A binder for this site on an antibiotic biosynthesis monooxygenase from Actinomycetes faces a chemically mixed surface. The target presents strands bearing Val7, Tyr9 and Ser89, helical turns bearing Phe72, Phe75 and Asp78, and a loop running through Gly85, Pro86 and Pro87. Nonpolar groups thus lie beside polar ones, which give up water at a cost unless they find new partners.

The target sequence is: MISRVVVTYSIRPETRDEHVRLIEGVFAQLDAEAPSTVDYQVLCRDDGVSFVHVSSHETEDGSNPIPQLAAFQEFQRDIASRLTGPPQSSAATLVAEYLGRG

The starting design, a helical minibinder of 75 residues, is: MKNLLENLKKLTKKERKKQRKIIKKYFELQKKAEKEFEKNGGDSEEAKRLAVELFNWAFSHPFLPEIVAEVKKEQ

The predicted pose of the binder on its target:
Amino acid sequence: MISRVVVTYSIRPETRDEHVRLIEGVFAQLDAEAPSTVDYQVLCRDDGVSFVHVSSHETEDGSNPIPQLAAFQEFQRDIASRLTGPPQSSAATLVAEYLGRG
Amino acid sequence: MKNLLENLKKLTKKERKKQRKIIKKYFELQKKAEKEFEKNGGDSEEAKRLAVELFNWAFSHPFLPEIVAEVKKEQ
């Protein structure tokens, strides 16, 4: 069963470069370890401060490997000081997808 | 929608109770975090702990939309 999560939040504008750098660290670790069990995207809306994380995973025990990454733990360590309010998650169901880029 | 209905038909009473408990805990954490951010901002140690906990819950627990709606109505 594929589990899907959507997390949204906004950050203080002056923290954007550090926030993006920390996210890039998470994706560098993902690229290096190349897990086949996870899909993950982080989007910043055009206001420069509103972020959307979209992730899915399918593992034998249903666990998500992303929170276990050292780079994800680093990203999280001071995340509250960058946030304008607590993060929010939404329930998500895949309605449809099209993967034209193969 | 078809897969959601099939999943609901297959959930045991135990599995629905577990999902409801997970969702209620998340809403409790969210409310606590909202109060902490409002009162003390994001630099407080409690706000830091709660933000990490909320991210971990979000990435660890898939939420079924129907059960989320049920729990929200009880709030």

All structures and outcomes here are predictions from a structural model, unverified by measurement. In each round a script makes substitutions in the current lead, the best design so far. Substituted residues always belong to the binder, and the partners they touch to the target.

The first round makes Y26F/N56S/P62I. Tyr26, in helix 2, hydrogen-bonds to the target's Ser89, including its backbone; Asn56, in helix 3, grazes Pro67, Phe72 and Gln76; and the loop residue Pro62 rests on Ser3. The change is predicted to be about neutral for binding and is not kept. Phe26 meets Ser89 without hydrogen bonds, while Ile62 reaches the target's Met1, Ser3, Thr59 and Gly62. Gains and losses may cancel.

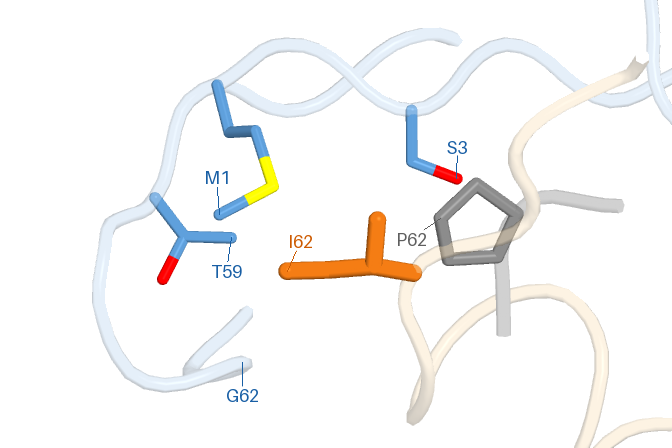
P62I is shown with the old side chain gray, the new one orange, and target residues Met1, Ser3, Thr59 and Gly62 blue. Dashes in these pictures mark polar contacts in a single prediction; the text follows the consensus of the predictions, so the two can differ.

Round 2 makes F59L/P65R. Phe59, in helix 3, spreads over a target patch including Val7, Ile66, Pro67 and Phe72, while Pro65, in helix 4, brushes Ala91 and Thr93. Carrying both substitutions, the binder is essentially unchanged in predicted binding, and the starting design stays. Arg65 finds no lasting partner. Leu59 retains Pro67, Phe72 and a backbone hydrogen bond to Asn64, which suggests that the ring is dispensable.

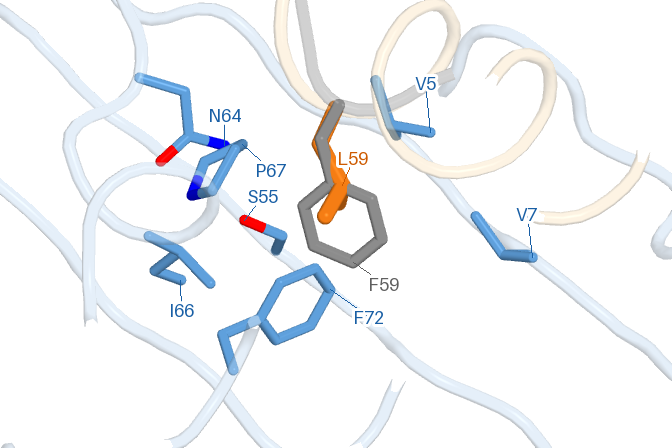
F59L is shown with target residues Val7, Asn64, Ile66, Pro67 and Phe72.

In round 3, A33Y/A51E/P62L replaces Ala33 of helix 2, Ala51 of helix 3 and Pro62, which touch the target's Pro86, Ala80 and Ser3 respectively. Placed in the current lead, the set shifts computed binding very unfavorably. No reliable bound arrangement emerges. Larger side chains may not fit where the alanines sit, though no single substitution can be blamed.

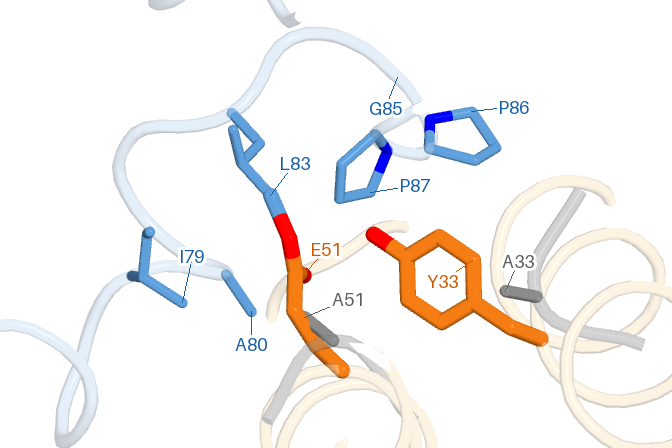
A51E and A33Y appear beside target residues Ala80, Leu83 and Pro86.

Round 4 tries F55T/F63Q. Phe55, in helix 3, nestles among the target's Val7, Tyr9, Phe75, Ile79 and Pro87, and the loop residue Phe63 touches Ala91. With the pair in place, predicted binding falls, and the binder's position becomes uncertain. Threonine is probably too small and polar for that hydrophobic cluster, although Gln63 may contribute.

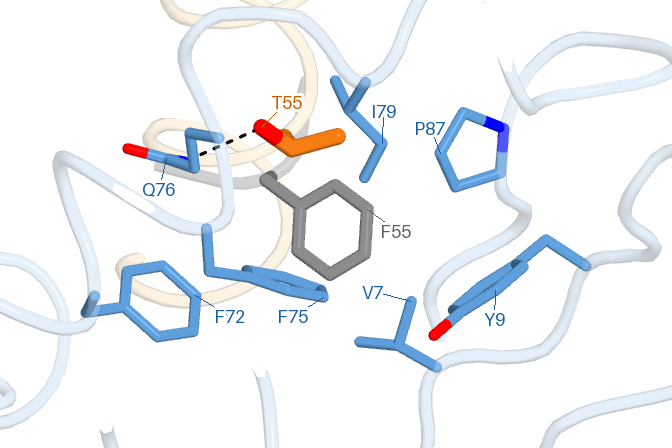
F55T is shown among target residues Val7, Tyr9, Phe75 and Ile79.

Round 5 brings E34Y/K48F/L54Q. Glu34, in helix 2, lies against the target's Pro86, while Lys48 and Leu54, in helix 3, meet Ala80 and Pro87. The change hurts modelled binding and leaves no dependable structure to inspect. One plausible cost is placing a polar amide against the nonpolar ring of Pro87.

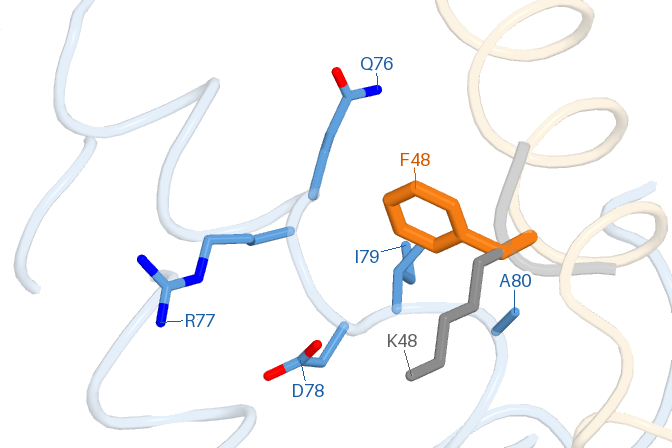
K48F is shown with target residues Gln76 through Ala80.

Round 6, A33V/E34S/F55V, alters two neighbors of the target's Pro86, along with Phe55 in the hydrophobic cluster. Relative to the current lead, this binder is impaired in predicted binding, and it cannot be placed with confidence. Valine is nonpolar but short, so position 55 may need reach as well, although the helix 2 substitutions cloud that inference.

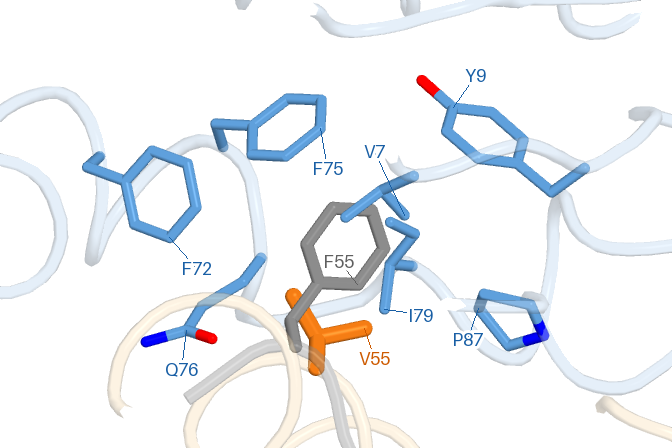
F55V appears with target residues Val7, Tyr9, Phe75 and Ile79.

Round 7 makes A58I alone, in helix 3, where alanine only skims the target's Val5, Val7 and Ser89. The substitution favorably shifts predicted binding, and this design becomes the current lead. Ile58 settles against Ser89, and the binder's Gln30 and Pro62 gain contact with the target's Pro86 and His57, while some contacts lapse, including a hydrogen bond from Tyr26 to Ser89. The larger side chain may help by subtly reseating the binder.

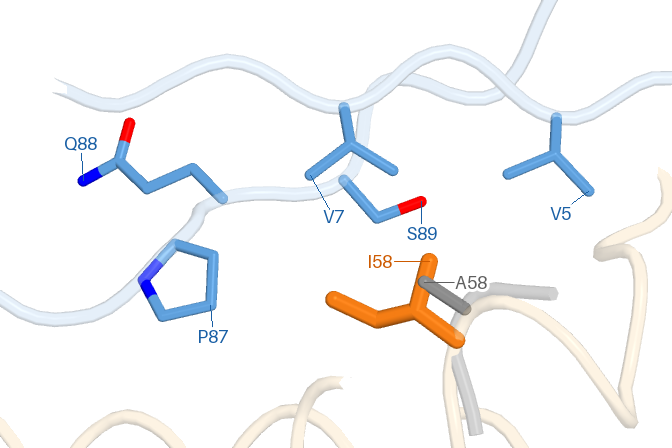
A58I is shown facing target residues Val5, Val7 and Ser89.

Round 8 makes I58S/F63L, at two residues that now both touch the target's Ser89. With these in place, computed binding stays about level, and the current lead stands. Ser58 makes only faint contact, whereas Leu63 meets Ser89 and Ala91. Either leucine compensates, or bulk at position 58 matters less than the previous round suggests.

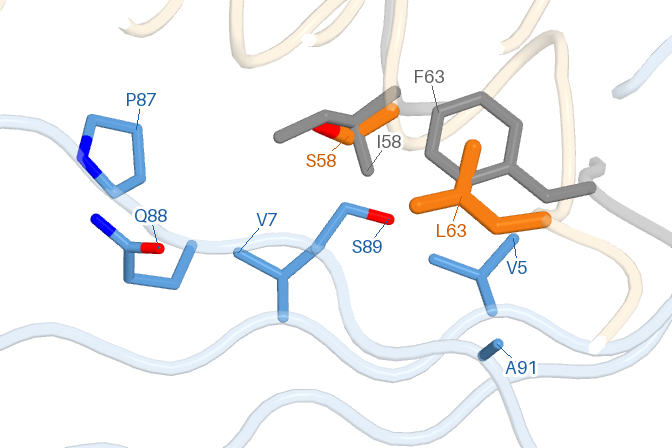
I58S and F63L appear with target residues Val5, Val7, Ser89 and Ala91.

In round 9, Y26F/A33K replaces the tyrosine bonded to the backbone of the target's Ser89 and the alanine against Pro86. The change is predicted to hurt binding severely, and no trustworthy complex results. Since Y26F is tolerated in the first round, suspicion falls on Lys33, another long side chain in what seems a tight space.

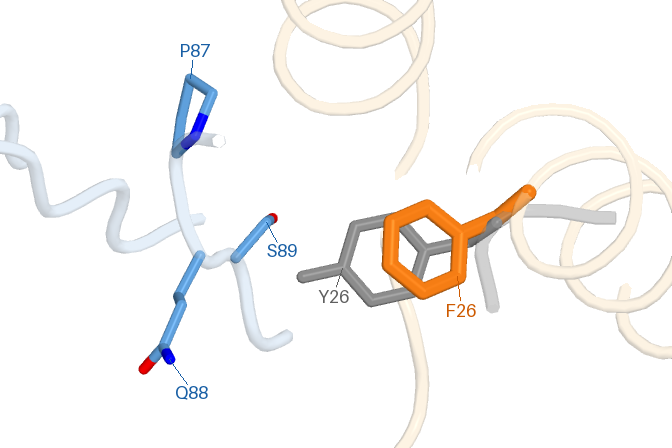
Y26F is shown beside target residues Pro87, Gln88 and Ser89.

Round 10 tries Y26D/K48R/I58V. Tyr26 and Ile58 both engage the target's Ser89, and Lys48 leans on Ala80. Carrying the three, the binder is expected to bind less well than the current lead. Asp26 hydrogen-bonds to Ser89 but not to its backbone, Arg48 scarcely reaches Ala80, and Val58 touches Val5 and Ser89. The binder's Gln30 and Ala33 both leave Pro86, so a looser hold on the target's loop may outweigh new hydrogen bonds elsewhere.

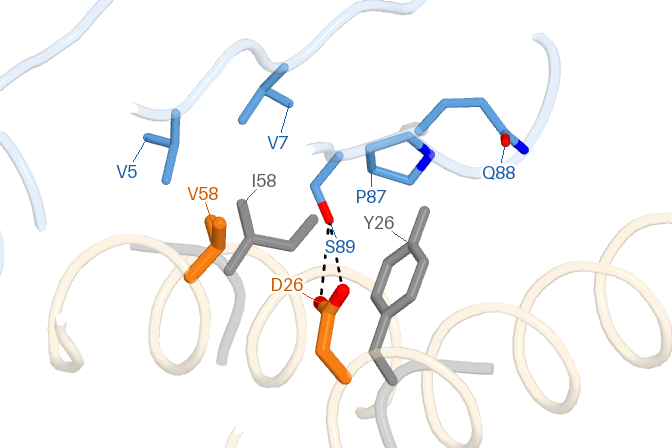
I58V and Y26D are shown with target residues Val5, Val7 and Ser89.

Round 11 makes Q30S/A47V/F55Y. Gln30, in helix 2, touches the target's Pro86 and hydrogen-bonds to the backbone of Pro87; Ala47, in helix 3, grazes Ala80; and Phe55 occupies the hydrophobic cluster. In the current lead, these shift predicted binding sharply for the worse, leaving the geometry unresolved. Serine may fall short of the loop, and tyrosine may bury a hydroxyl without a partner.

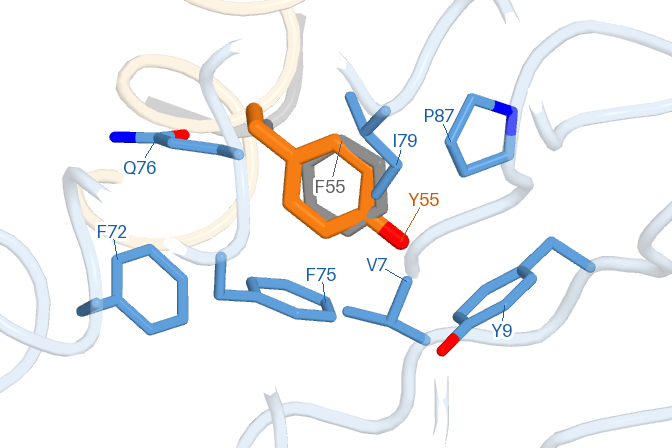
F55Y appears among target residues Tyr9, Phe72, Phe75 and Ile79.

Round 12 makes L4V in helix 1, where leucine has no persistent target contact. With valine in place, modelled binding stays roughly level, and the substitution is not kept. Val4 touches the target's Thr93, a contact probably too peripheral to matter.

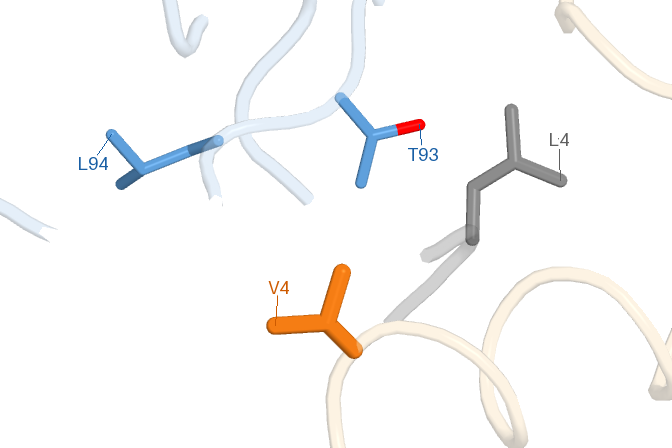
L4V is shown near target residues Thr93 and Leu94, with the old binder laid onto the new pose.

Round 13, L4G/L54I/V68I, changes the same unengaged leucine, along with Leu54 on the target's Pro87 and Val68, in helix 4, on Ala91. The change is about neutral for predicted binding and is set aside. Gly4 brushes Leu94, and both isoleucines keep their predecessors' partners, suggesting that similar nonpolar side chains serve equally well there.

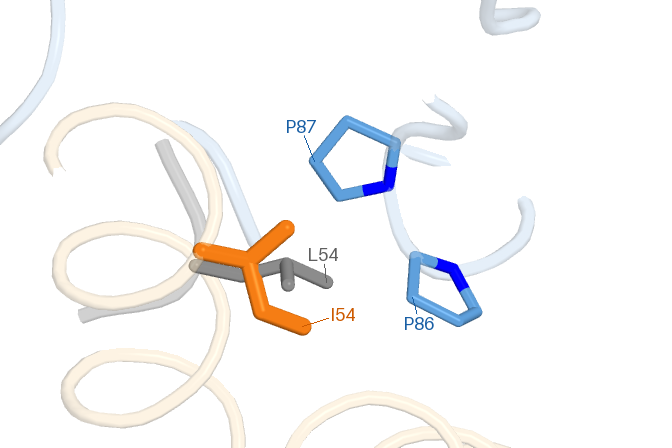
L54I is shown against target residues Pro86 and Pro87.

Round 14 brings L5F/F37L/F59L. Leu5, in helix 1, has no stable partner; Phe37, in helix 2, covers the target's Ala80, Leu83, Gly85 and Pro86; and Phe59 spans the patch around Pro67. Carrying these, the binder is improved in predicted binding and becomes the current lead. Phe5 remains unengaged, Leu37 keeps Gly85 and Pro86, and Leu59 keeps Asn64, Pro67 and Phe72. The binder's Lys48 trades Ala80 for a salt bridge with Asp78, and its Phe55 gains Val7 and His53. Smaller side chains may let helix 3 settle better, but F59L brings no gain in round 2, and the credit cannot be assigned.

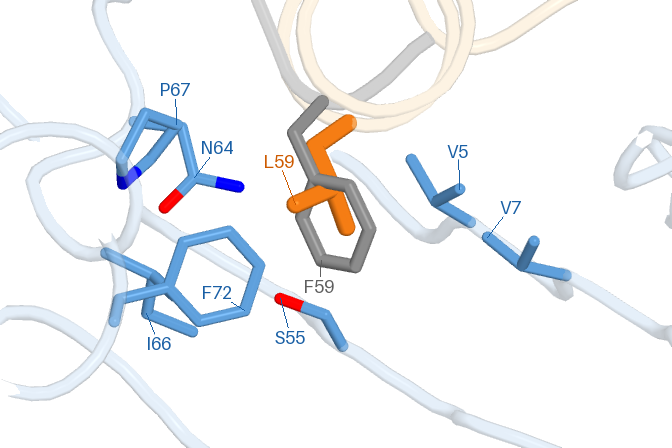
F59L appears with target residues Asn64, Ile66, Pro67 and Phe72.

In round 15, D43N/L54D replaces a loop aspartate that grazes the target's Ser81 and the leucine on Pro87. The pair shifts computed binding very unfavorably. The binder adopts a different pose, with Asp54 hydrogen-bonded to Ser89 and Asn43 just reaching Thr84. A carboxylate is costly to bury against proline, which may drive the rearrangement.

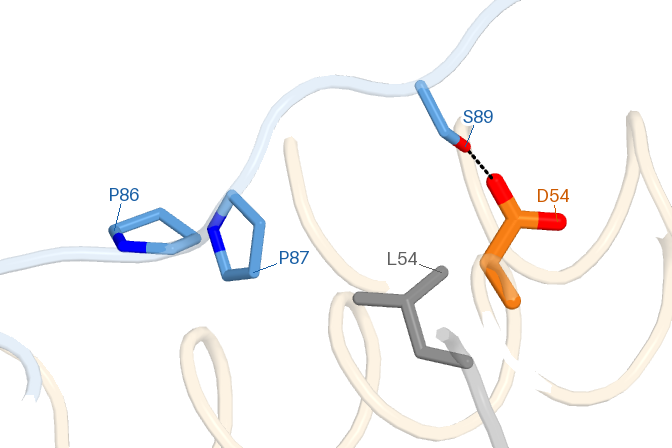
L54D is shown with target residues Pro86, Pro87 and Ser89.

Round 16 tries Q30S/L37V/L59T. Gln30 and Leu37 hold the target's loop from Gly85 to Pro87, and Leu59 lies on Pro67 and Phe72. With these substitutions in place, predicted binding falls steeply, and no convincing docked structure remains. All three shorten a side chain, so several supports may be lost together.

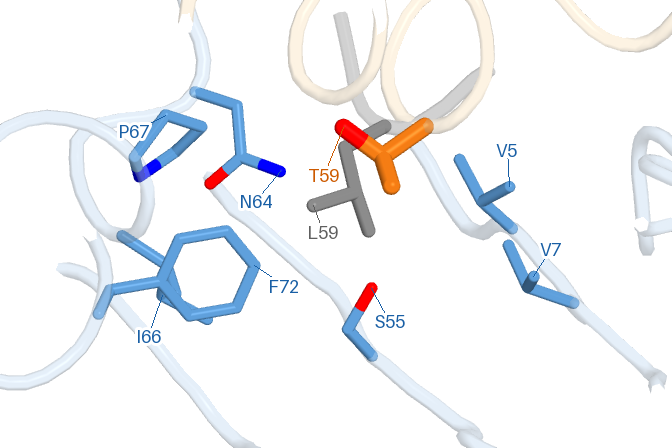
L59T is shown near target residues Asn64, Pro67 and Phe72.

Round 17 makes Q30Y/F63M. Gln30 touches the target's Pro86 and bonds to the backbone of Pro87, while Phe63 rests on Ser89. The change helps predicted binding, and both substitutions enter the current lead. Tyr30 gives up the backbone bond but lies along Pro86, Pro87 and Gln88, hydrogen-bonding to the last, and Met63 keeps Ser89. The binder's Tyr26 gains Gln88, and its Ala33 regains Pro86. Aromatic rings pair well with proline, making tyrosine the likelier cause, though it is not tested alone.

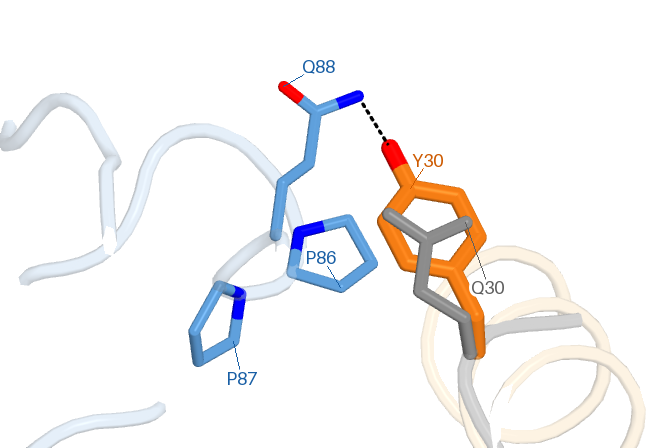
Q30Y appears alongside target residues Pro86, Pro87 and Gln88.

Round 18, L37N/M63Y, replaces the leucine on the target's Gly85 and Pro86 and the methionine on Ser89. Relative to the current lead, the binder is greatly impaired in modelled binding, and its placement is doubtful. Asparagine may be too polar to cover the loop, or tyrosine may fit poorly at position 63.

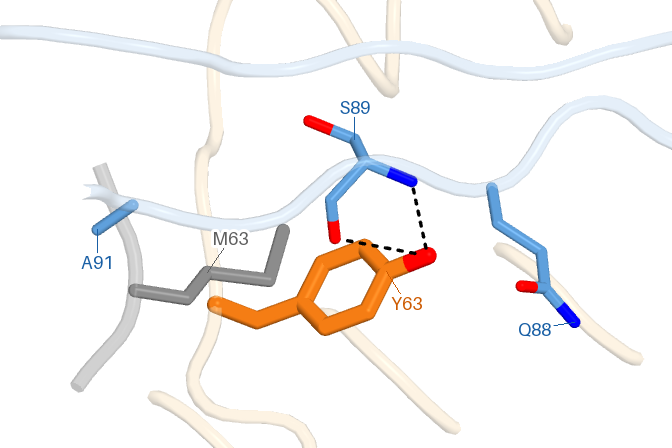
M63Y is shown with target residues Gln88, Ser89 and Ala91.

Round 19 makes L54Q alone, at the leucine resting on the target's Pro87. Placed in the current lead, it shifts predicted binding strongly for the worse. Gln54 leaves Pro87 and merely skims Ser89, the binder's Tyr30 loses its packing against Pro87 and Gln88, and its Tyr26 loses Gln88. Leucine thus appears both to cover the proline and to support the tyrosines' contacts, consistent with isoleucine being tolerated and aspartate faring poorly.

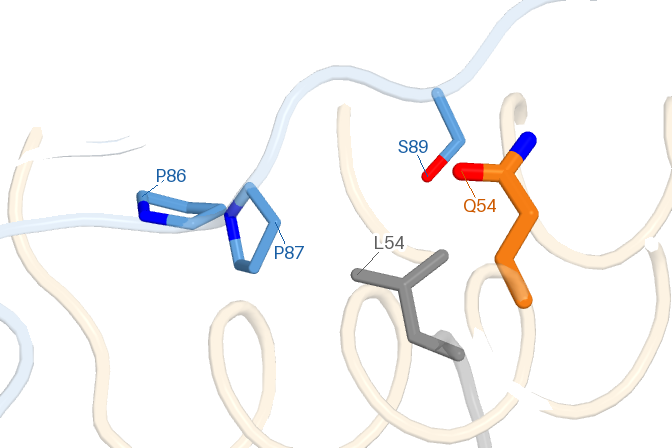
L54Q is shown beside target residues Pro86, Pro87 and Ser89.

The best design overall comes from round 17 and carries L5F/Q30Y/F37L/A58I/F59L/F63M. It is predicted to bind far better than the starting design, with a confidently modelled interface.

Its sequence is: MKNLFENLKKLTKKERKKQRKIIKKYFELYKKAEKELEKNGGDSEEAKRLAVELFNWILSHPMLPEIVAEVKKEQ

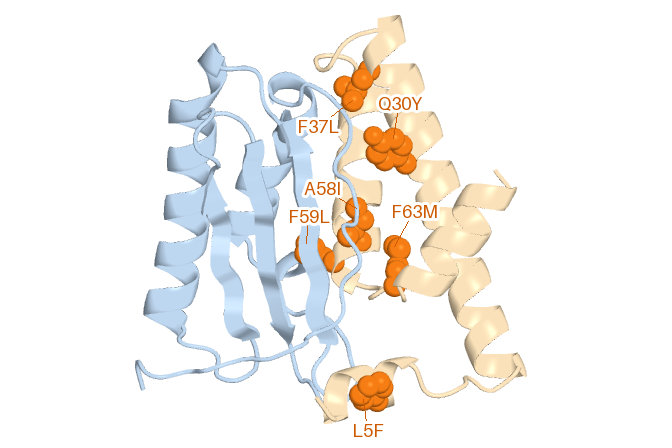
The final complex shows the target in pale blue, the binder in pale orange, and side chains that differ from the start as orange spheres.

The predictions favor a binder that wraps the target's Pro86 and Pro87 in nonpolar surface while filling the neighboring hydrophobic cluster. The clearest preference is for leucine or isoleucine at binder position 54. Evidence from combined substitutions adds tyrosine at 30, a small alanine at 33 and leucine or phenylalanine at 37 around the loop, with phenylalanine at 55 reaching the target's Tyr9, Phe75 and Ile79. Isoleucine is favored over alanine at 58, and leucine suffices at 59. Polar contacts border this core, with the binder's Tyr26, Tyr30 and Lys48 meeting the target's Ser89 backbone, Gln88 and Asp78.

The predictions argue most firmly against glutamine or aspartate at binder position 54. More tentatively, because these substitutions come only in groups, they disfavor bulk at 33, glutamate at 51, aspartate at 26, serine at 30, shorter or polar replacements for leucine at 37 and 59, and a smaller or hydroxyl-bearing side chain at 55.